The target is AriR, a two-component-system connector protein from Enterobacteriaceae.

Target sequence: MQTQPIIASLSDKTLENFFSRSGEAMAEEAKLLGDVAQEMLAVGMPLTNKNLIICLIKSLDCAEGVVQADIIRKTLEIVVSHTSDDF

Starting nanobody: QVQLQESGGGLVQAGGSLRLSCAASGNTSNILNMGWYRQAPGKEREFVAGIFLSGNTKYADSVKGRFTISRDNAKNTVYLQMNSLKPEDTAVYYCAVKRVDEYSDDGLTDYWGQGTQVTVSS

Backbone model:
Amino acid sequence: MQTQPIIASLSDKTLENFFSRSGEAMAEEAKLLGDVAQEMLAVGMPLTNKNLIICLIKSLDCAEGVVQADIIRKTLEIVVSHTSDDF
Amino acid sequence: QVQLQESGGGLVQAGGSLRLSCAASGNTSNILNMGWYRQAPGKEREFVAGIFLSGNTKYADSVKGRFTISRDNAKNTVYLQMNSLKPEDTAVYYCAVKRVDEYSDDGLTDYWGQGTQVTVSS
């Protein structure tokens, strides 16, 4: 089970709780989200779900290969579902 | 900045099938989710089916096993195959798209089609 410490700095704890309960099934997505959040902190960007979505979209534009793109898309789905009440 | 054009609605007998289509045009970059909602007279609009950018799908319990959503990313088009139709499926069906928008509060904006009527007779 991997929980990135920086994910705990989000104002909404539901993402941290989701990844803590997901186990190995979402390990790549949790690592990606943590890596993105650490880059955001390094440049002084607020750790909001909105900014996570924007950064993940930019990562998807630059993805190398199908496997990386799929990890980004699944991570983006998770963040969006924790941001919006509807589909 | 996204326009949605639904098609495929109509009148069908119970047990029949219809296939709805929704083509998105305009500023279609960064579309995350595409899906279908429906609204029967005197009722609130309800979720029917959706497809995420990841390819994952979600269905309302009332349509599971009967309806199938799919997407053609090259055409920015989503389809709803409706089988084993029942009179209670009678409604206006609305296409919906969720897109990234840096100017909105949560980074997301929804777009809606004008709706297409599906009528299932006994």
């Amino acid at each position: 089970m991997q929980t990135q410490p920086i994910i705990a700095s989000l104002s909404d704890k539901t993402l941290e709780n989701f990844f803590s309960r997901s186990g190995e099934a979402m390990a790549e997505e949790a690592k990606l989200l943590g890596d993105v959040a650490q880059e955001m902190l390094a440049v002084g960007m607020p750790l909001t779900n909105k900014n996570l979505i924007i950064c993940l979209i930019k990562s998807l534009d630059c993805a190398e290969g199908v496997v990386q793109a799929d990890i980004i898309r699944k991570t983006l789905e998770i963040v969006v579902s924790h941001t919006s009440d509807d589909f | 900045q996204v326009q949605l054009q639904e098609s495929g609605g109509g009148l069908v007998q119970a047990g029949g099938s219809l296939r709805l289509s929704c083509a998105a045009s305009g500023n279609t970059s960064n579309i995350l989710n595409m899906g279908w909602y429906r609204q029967a007279p005197g009722k609130e609009r309800e979720f029917v089916a959706g497809i995420f950018l990841s390819g994952n799908t979600k269905y309302a319990d009332s349509v599971k096993g009967r309806f199938t959503i799919s997407r053609d990313n090259a055409k920015n088009t989503v389809y709803l195959q409706m089988n084993s139709l029942k009179p209670e499926d009678t409604a206006v069906y609305y296409c919906a798209v969720k897109r990234v928008d840096e100017y909105s509060d949560d980074g997301l904006t929804d777009y809606w089609g004008q709706g297409t009527q599906v009528t299932v007779s006994s």

Nothing here was measured at the bench: structures and binding effects alike are computed predictions.

The first mutant is F52→H + N56→S, in the nanobody's CDR2 loop. F52 rests against the target's E77 and F87, and N56 hydrogen-bonds to that same glutamate. Predicted affinity falls sharply, so the starting sequence remains the working design. The mutant cannot be placed reliably on AriR, and neither substitution can be blamed on its own.

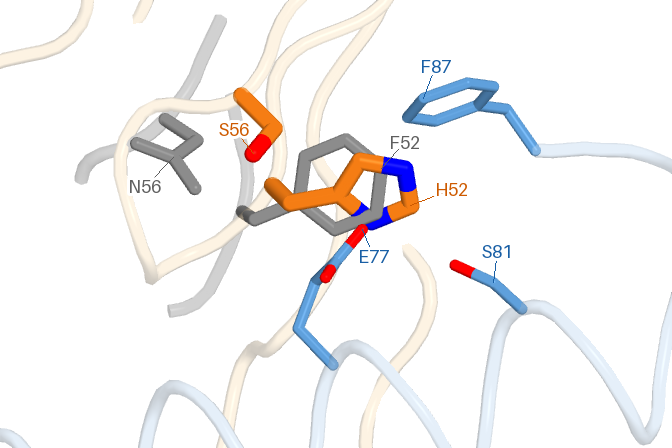
F52→H + N56→S near target E77, S81 and F87, with old side chains gray, new ones orange and target residues blue. Each close-up shows one of several predicted models, with close polar atoms joined by dashes; only those that persist from model to model count as bonds in the text.

K98→F + D105→E alters CDR3. K98 hydrogen-bonds to AriR's S84, forms a salt bridge with its D86 and touches its F87, while D105 grazes target K50. The pair is predicted to be strongly deleterious, and no dependable binding mode emerges. Phenylalanine can make neither of the lysine's polar interactions, a plausible cost, though the two changes are not separated.

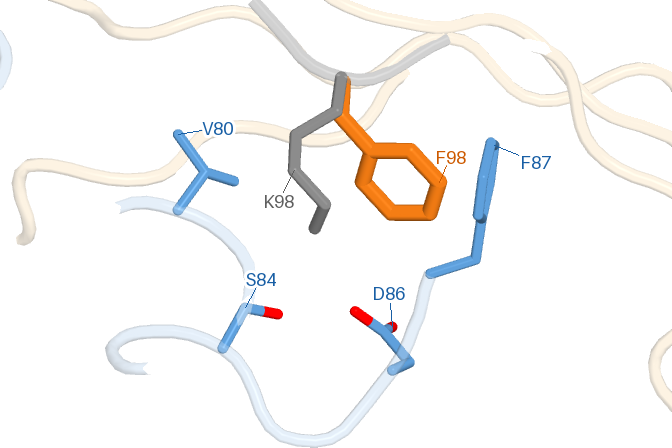
K98→F laid onto the earlier pose, beside target V80, S84, D86 and F87.

E102→G removes a CDR3 side chain that lies against target I54, at a position whose backbone hydrogen-bonds to target K50. This is a much poorer predicted binder, with no clear placement. Glycine retains the backbone groups for that bond, so the likelier problems are lost side-chain contact and a floppier loop.

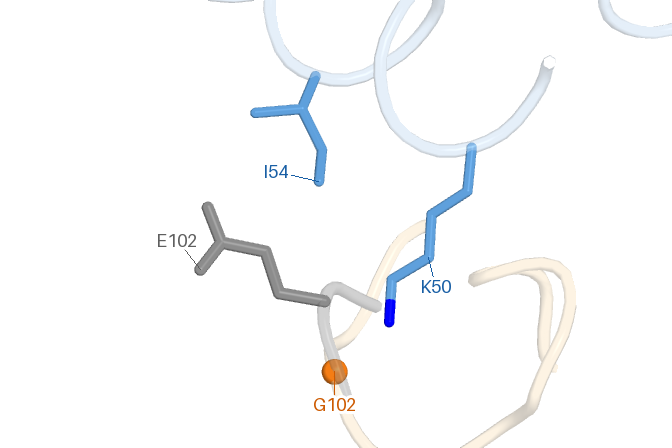
E102→G beside target K50 and I54.

G35→S + G50→S adds small side chains in CDR1 and CDR2, where both glycines sit just within reach of AriR's terminal residue, F87. The mutant underperforms badly in silico. Its contacts are uncertain, but the glycines may leave room for the target's aromatic ring, and even a serine could intrude on it.

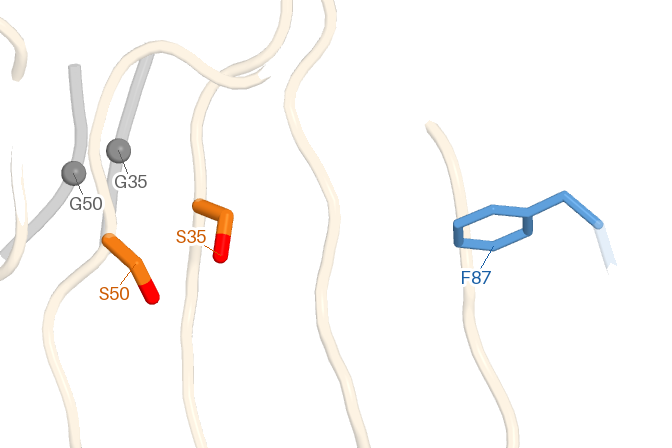
G35→S + G50→S around target F87.

In CDR2, S54→K replaces a serine that nestles against target R73 and K74 and hydrogen-bonds to target E77. The substitution is predicted to destabilize the complex severely, leaving no trustworthy model. Although lysine could in principle pair with the glutamate, it puts a long, positive side chain beside two others, which probably brings both crowding and repulsion.

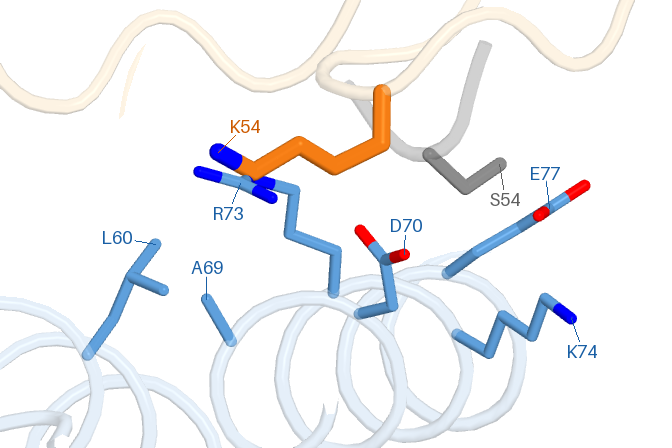
S54→K overlaid on the earlier pose, with target residues including R73, K74 and E77.

Next comes L32→S + G50→W. In CDR1, L32 brushes target I57 and V80, while G50 borders target F87. Predicted affinity drops steeply, and the nanobody's position becomes uncertain. Tryptophan may fill space that the target's ring needs, and losing the hydrophobic leucine could add to the cost.

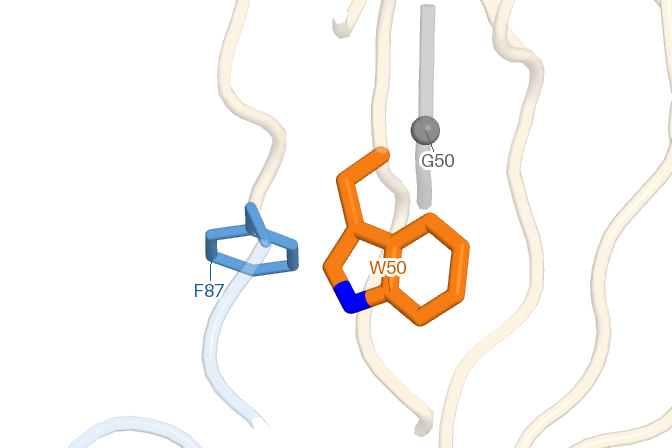
G50→W next to target F87.

G50→E changes only the glycine at the edge of target F87. This too is predicted to be highly deleterious. There is no reliable structure to inspect, but the single substitution shows that position 50 is sensitive in its own right. Added bulk and a charge beside a nonpolar ring are both reasonable suspects.

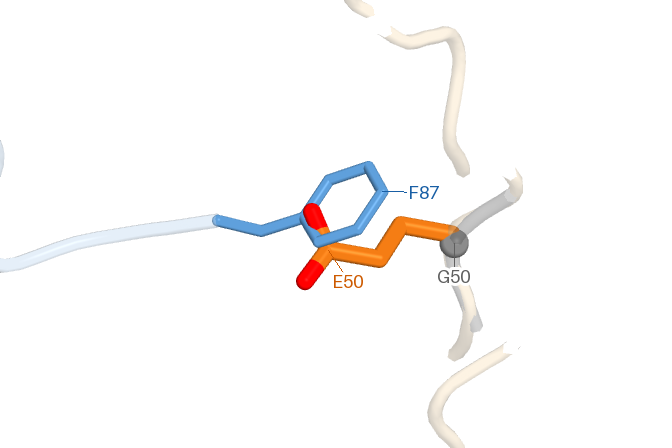
G50→E superimposed on the earlier pose, near target F87.

L108→D swaps out a CDR3 leucine that sits against I53, V80 and T83 on the target's helices. The result is a far poorer predicted binder whose contacts cannot be assigned. That patch is largely nonpolar, so burying aspartate there would probably strip water from its charge and offer little in return.

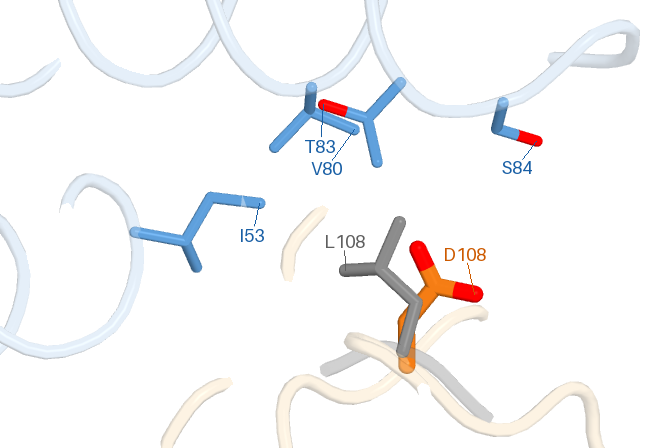
L108→D laid onto the earlier pose, among target I53, V80, T83 and S84.

D105→P changes a CDR3 residue with only a glancing contact to target K50. The mutant outperforms the starting sequence in silico and becomes the working design. Proline makes the same marginal contact, so the interface does not explain the gain. Its ring restricts the backbone and might favor the loop's bound shape.

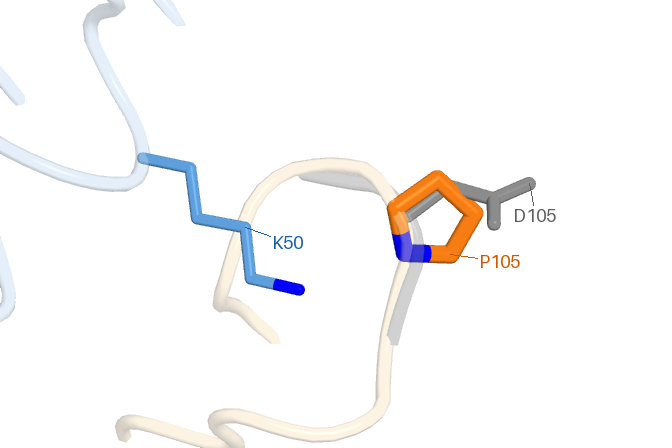
D105→P beside target K50.

With P105 in place, L32→P + G107→S alters two peripheral contacts: L32 skims target I57 and V80, and G107 in CDR3 skims target K50. Predicted affinity plunges, and no convincing complex forms. Little direct contact is at stake, which suggests a problem of loop shape. Introducing proline and removing glycine each narrow the conformations a backbone can adopt.

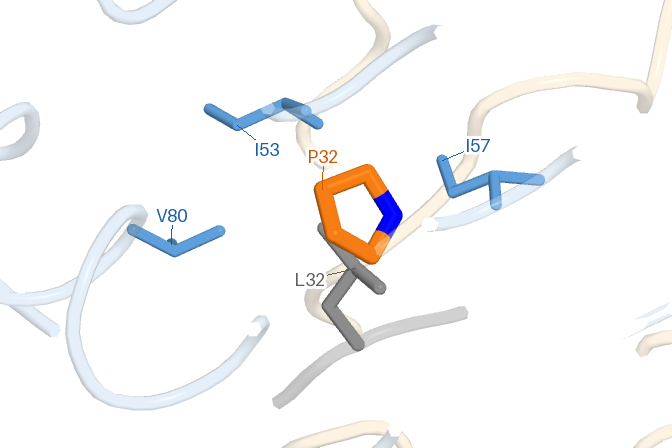
L32→P near target I53, I57 and V80.

G50→W + N56→I enlarges the glycine beside target F87 and replaces the asparagine that hydrogen-bonds to target E77. The combination is predicted to be strongly destabilizing, with the binding geometry unresolved. Isoleucine's side chain cannot supply that bond, and the result also fits the idea that position 50 has no room to spare.

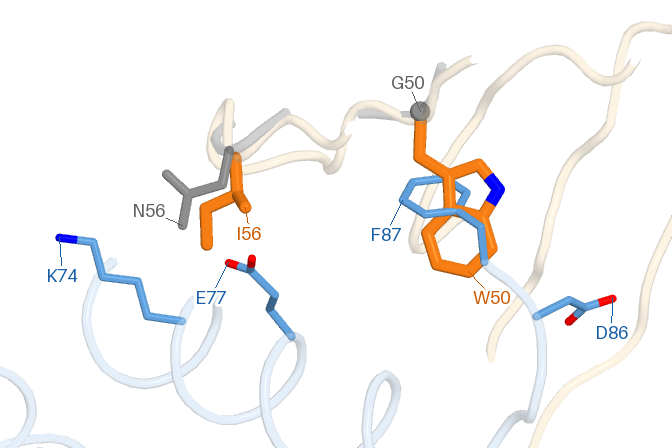
G50→W + N56→I on the earlier pose, with target K74, E77, D86 and F87.

G35→H puts a ring on the other glycine bordering target F87. In silico, it falls far short of the working design and has no settled orientation. Position 35 is therefore sensitive by itself, perhaps because a side chain there competes with the target's phenylalanine for space.

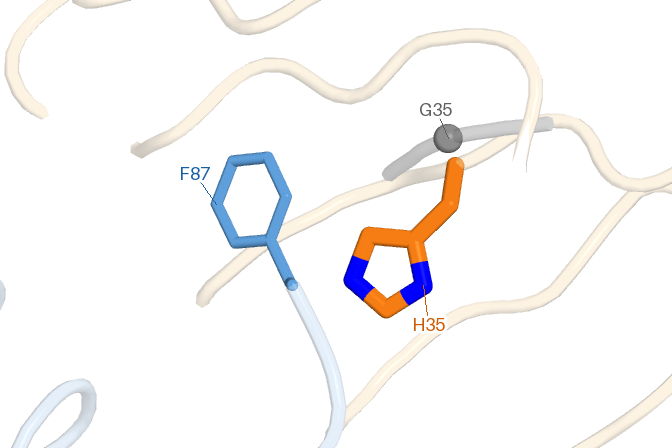
G35→H beside target F87.

N56→S + Y103→D shortens the asparagine bonded to target E77 and replaces a CDR3 tyrosine that just reaches target K50. Predicted affinity rises, and both substitutions enter the working design. S56 hydrogen-bonds to target K74 as well as E77, although the nanobody's Y37 loses a hydrogen bond to the backbone of target F87. D103 still makes little contact, but its negative charge may suit the nearby lysine. Either change could account for the gain.

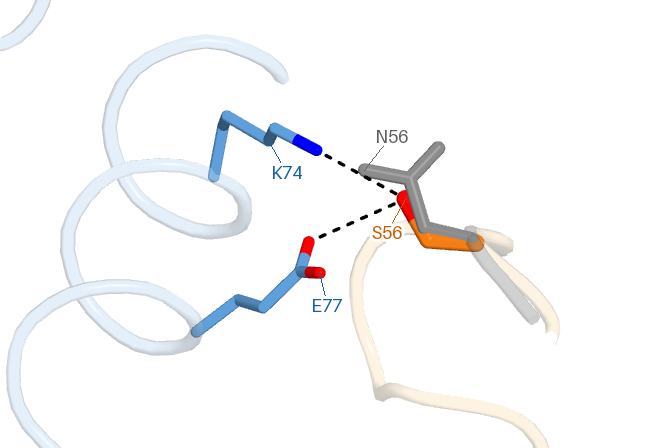
N56→S with target K74 and E77.

S54→R revisits the serine tucked against target R73, K74 and E77 and hydrogen-bonded to the last of these. The mutant is a much weaker predicted binder, without a credible bound structure. Arginine echoes lysine here, supporting the inference that a long, positive side chain fits poorly beside the target's two basic residues.

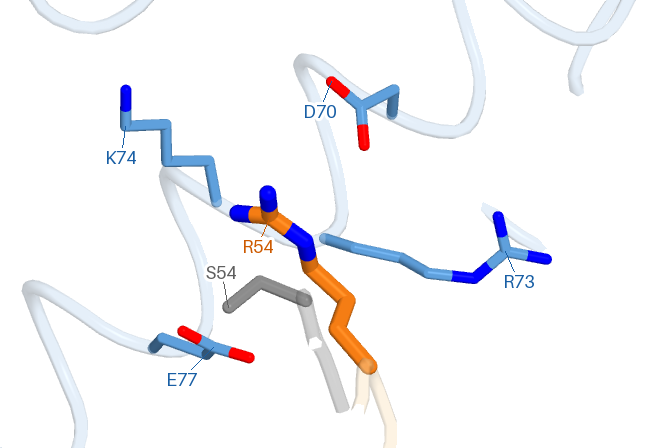
S54→R among target D70, R73, K74 and E77.

L32→Y enlarges the CDR1 leucine, which in the working design leans on target L76. It underperforms by a wide margin in silico. The nanobody shifts, with Y32 contacting target K50, I53, I54 and I57. Its N33 and F52 gain contacts with target D85, and its V100 with target I54. However, F52 leaves target E77, and the nanobody's L53 and S54 leave target R73. The new contacts apparently do not make up for loosening CDR2's hold on that helix.

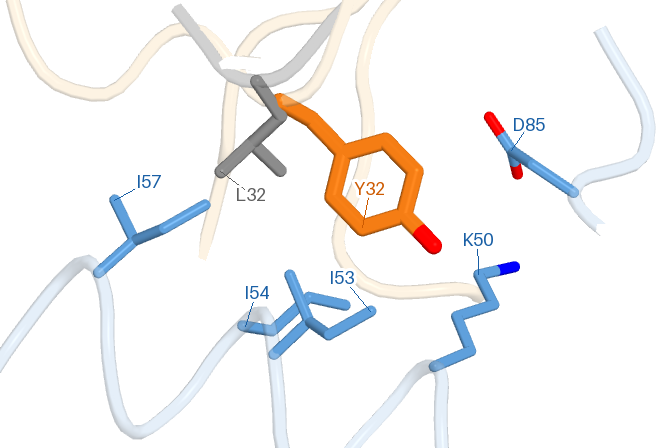
L32→Y with the old binder laid onto the new pose, near target K50, I53, I54, I57 and D85.

Back in CDR3, S104→P + D106→G changes a serine whose backbone hydrogen-bonds to target K50 and an aspartate that touches target T83. The predicted effect is severely deleterious, and the new contacts cannot be trusted. Proline may bend the backbone away from that bond, while glycine removes a side chain and may loosen the loop.

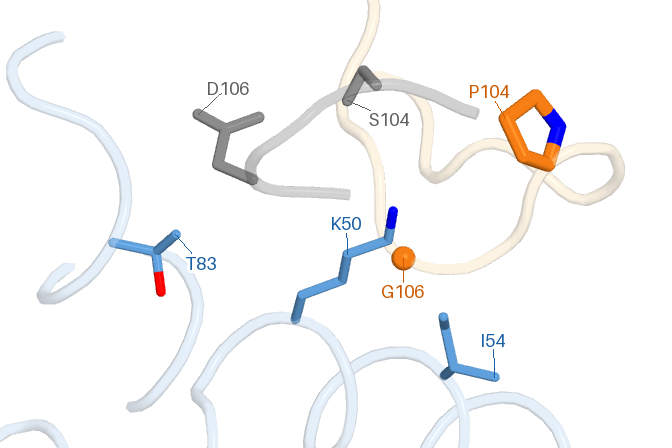
S104→P + D106→G overlaid on the earlier pose, with target K50, I54 and T83.

F52→H now comes alone, replacing the ring that meets target E77 and F87. It is predicted to be beneficial and joins the working design. H52 keeps both contacts, although the nanobody's L32 loses touch with target L76, and its K98 gives up both packing and a backbone hydrogen bond with target F87. A polar ring may suit a spot between a carboxylate and a phenylalanine. Yet H52 and S56 together fared very poorly in the first mutant, which lacked D103 and P105. Their value seems to depend on those CDR3 changes, in a way the contacts do not explain.

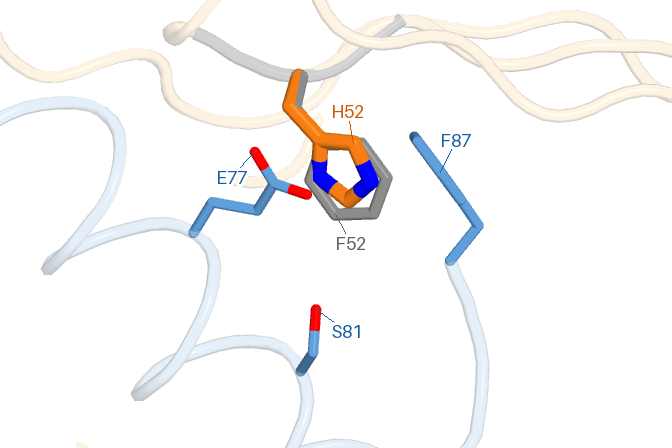
F52→H beside target E77, S81 and F87.

G50→L + S56→R adds bulk at the glycine near target F87 and at the serine that hydrogen-bonds to target E77. Predicted affinity falls a long way, and no reliable arrangement is found. Every mutant that replaces G50 has behaved this way, though arginine could also disrupt the short polar contact at position 56.

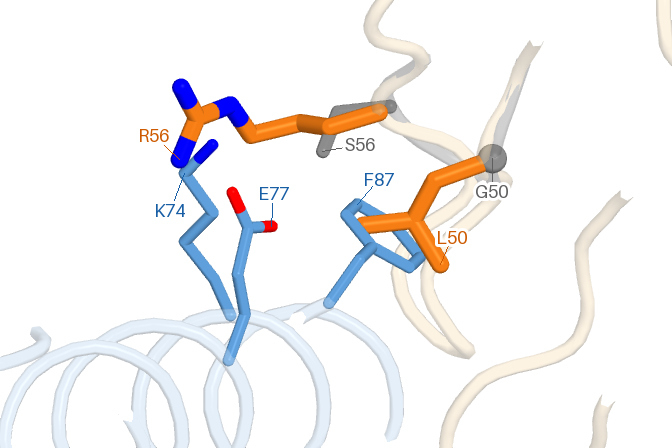
G50→L + S56→R laid onto the earlier pose, near target K74, E77 and F87.

D106→S trims the CDR3 aspartate resting against target T83. The substitution is predicted to be roughly neutral, and the working design keeps D106. Serine makes only faint contacts with target K50, I53 and T83, suggesting that neither the aspartate's charge nor its closer fit matters much.

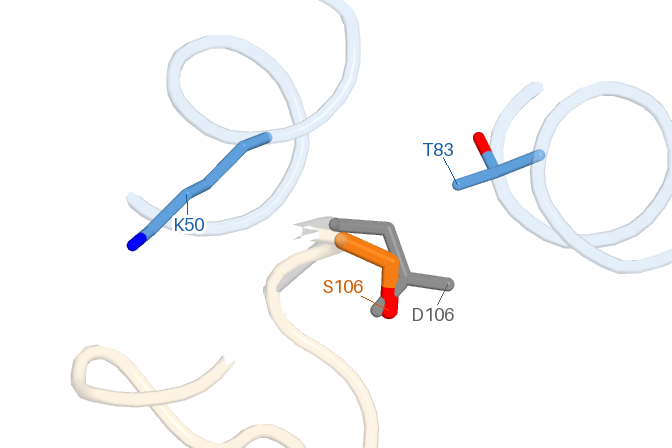
D106→S near target K50 and T83.

The best design overall carries F52→H + N56→S + Y103→D + D105→P. It is a far better predicted binder than the starting nanobody, and its interface is modelled with confidence.

Final sequence: QVQLQESGGGLVQAGGSLRLSCAASGNTSNILNMGWYRQAPGKEREFVAGIHLSGSTKYADSVKGRFTISRDNAKNTVYLQMNSLKPEDTAVYYCAVKRVDEDSPDGLTDYWGQGTQVTVSS

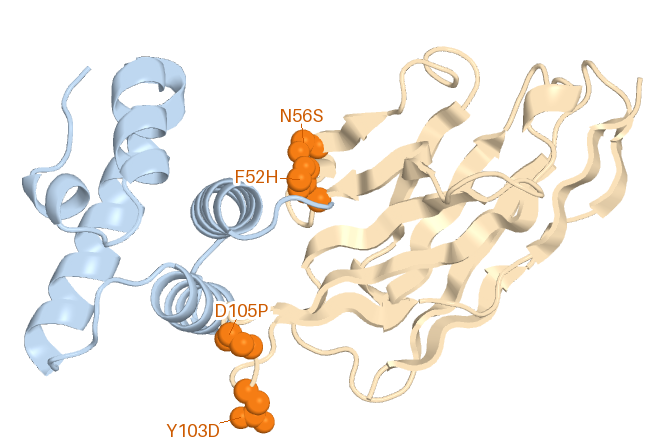
The whole final complex, with AriR pale blue, the nanobody pale orange and side chains that differ from the start as orange spheres.

For AriR, the predictions favor a binder that matches three neighboring surfaces. At the target helix bearing R73, K74 and E77, they favor compact hydrogen-bonding side chains: the nanobody's S54 and S56 both bond to the glutamate, with L53 and H52 packed alongside. Long, positive residues at binder position 54 are best avoided.

At the target's tail, the models favor space and aromatic company for F87. Binder positions 35 and 50 do best as glycine, while the nanobody's N33, F47, H52 and K58 surround that residue. Its K98 supplies a hydrogen bond to target S84 and a positive partner for target D86.

Over the target's nonpolar patch of I53, I54, I57 and V80, the favored design keeps the hydrophobic V100 and L108, and aspartate at 108 is strongly disfavored. The nanobody's E102 and S104 hold target K50 through backbone hydrogen bonds, and glycine at 102 is costly, as is tyrosine at 32. Proline is favored at binder position 105, and serine is tolerated at 106. H52 and S56 are best kept together with D103 and P105, the only setting tried in which that pair is predicted to help.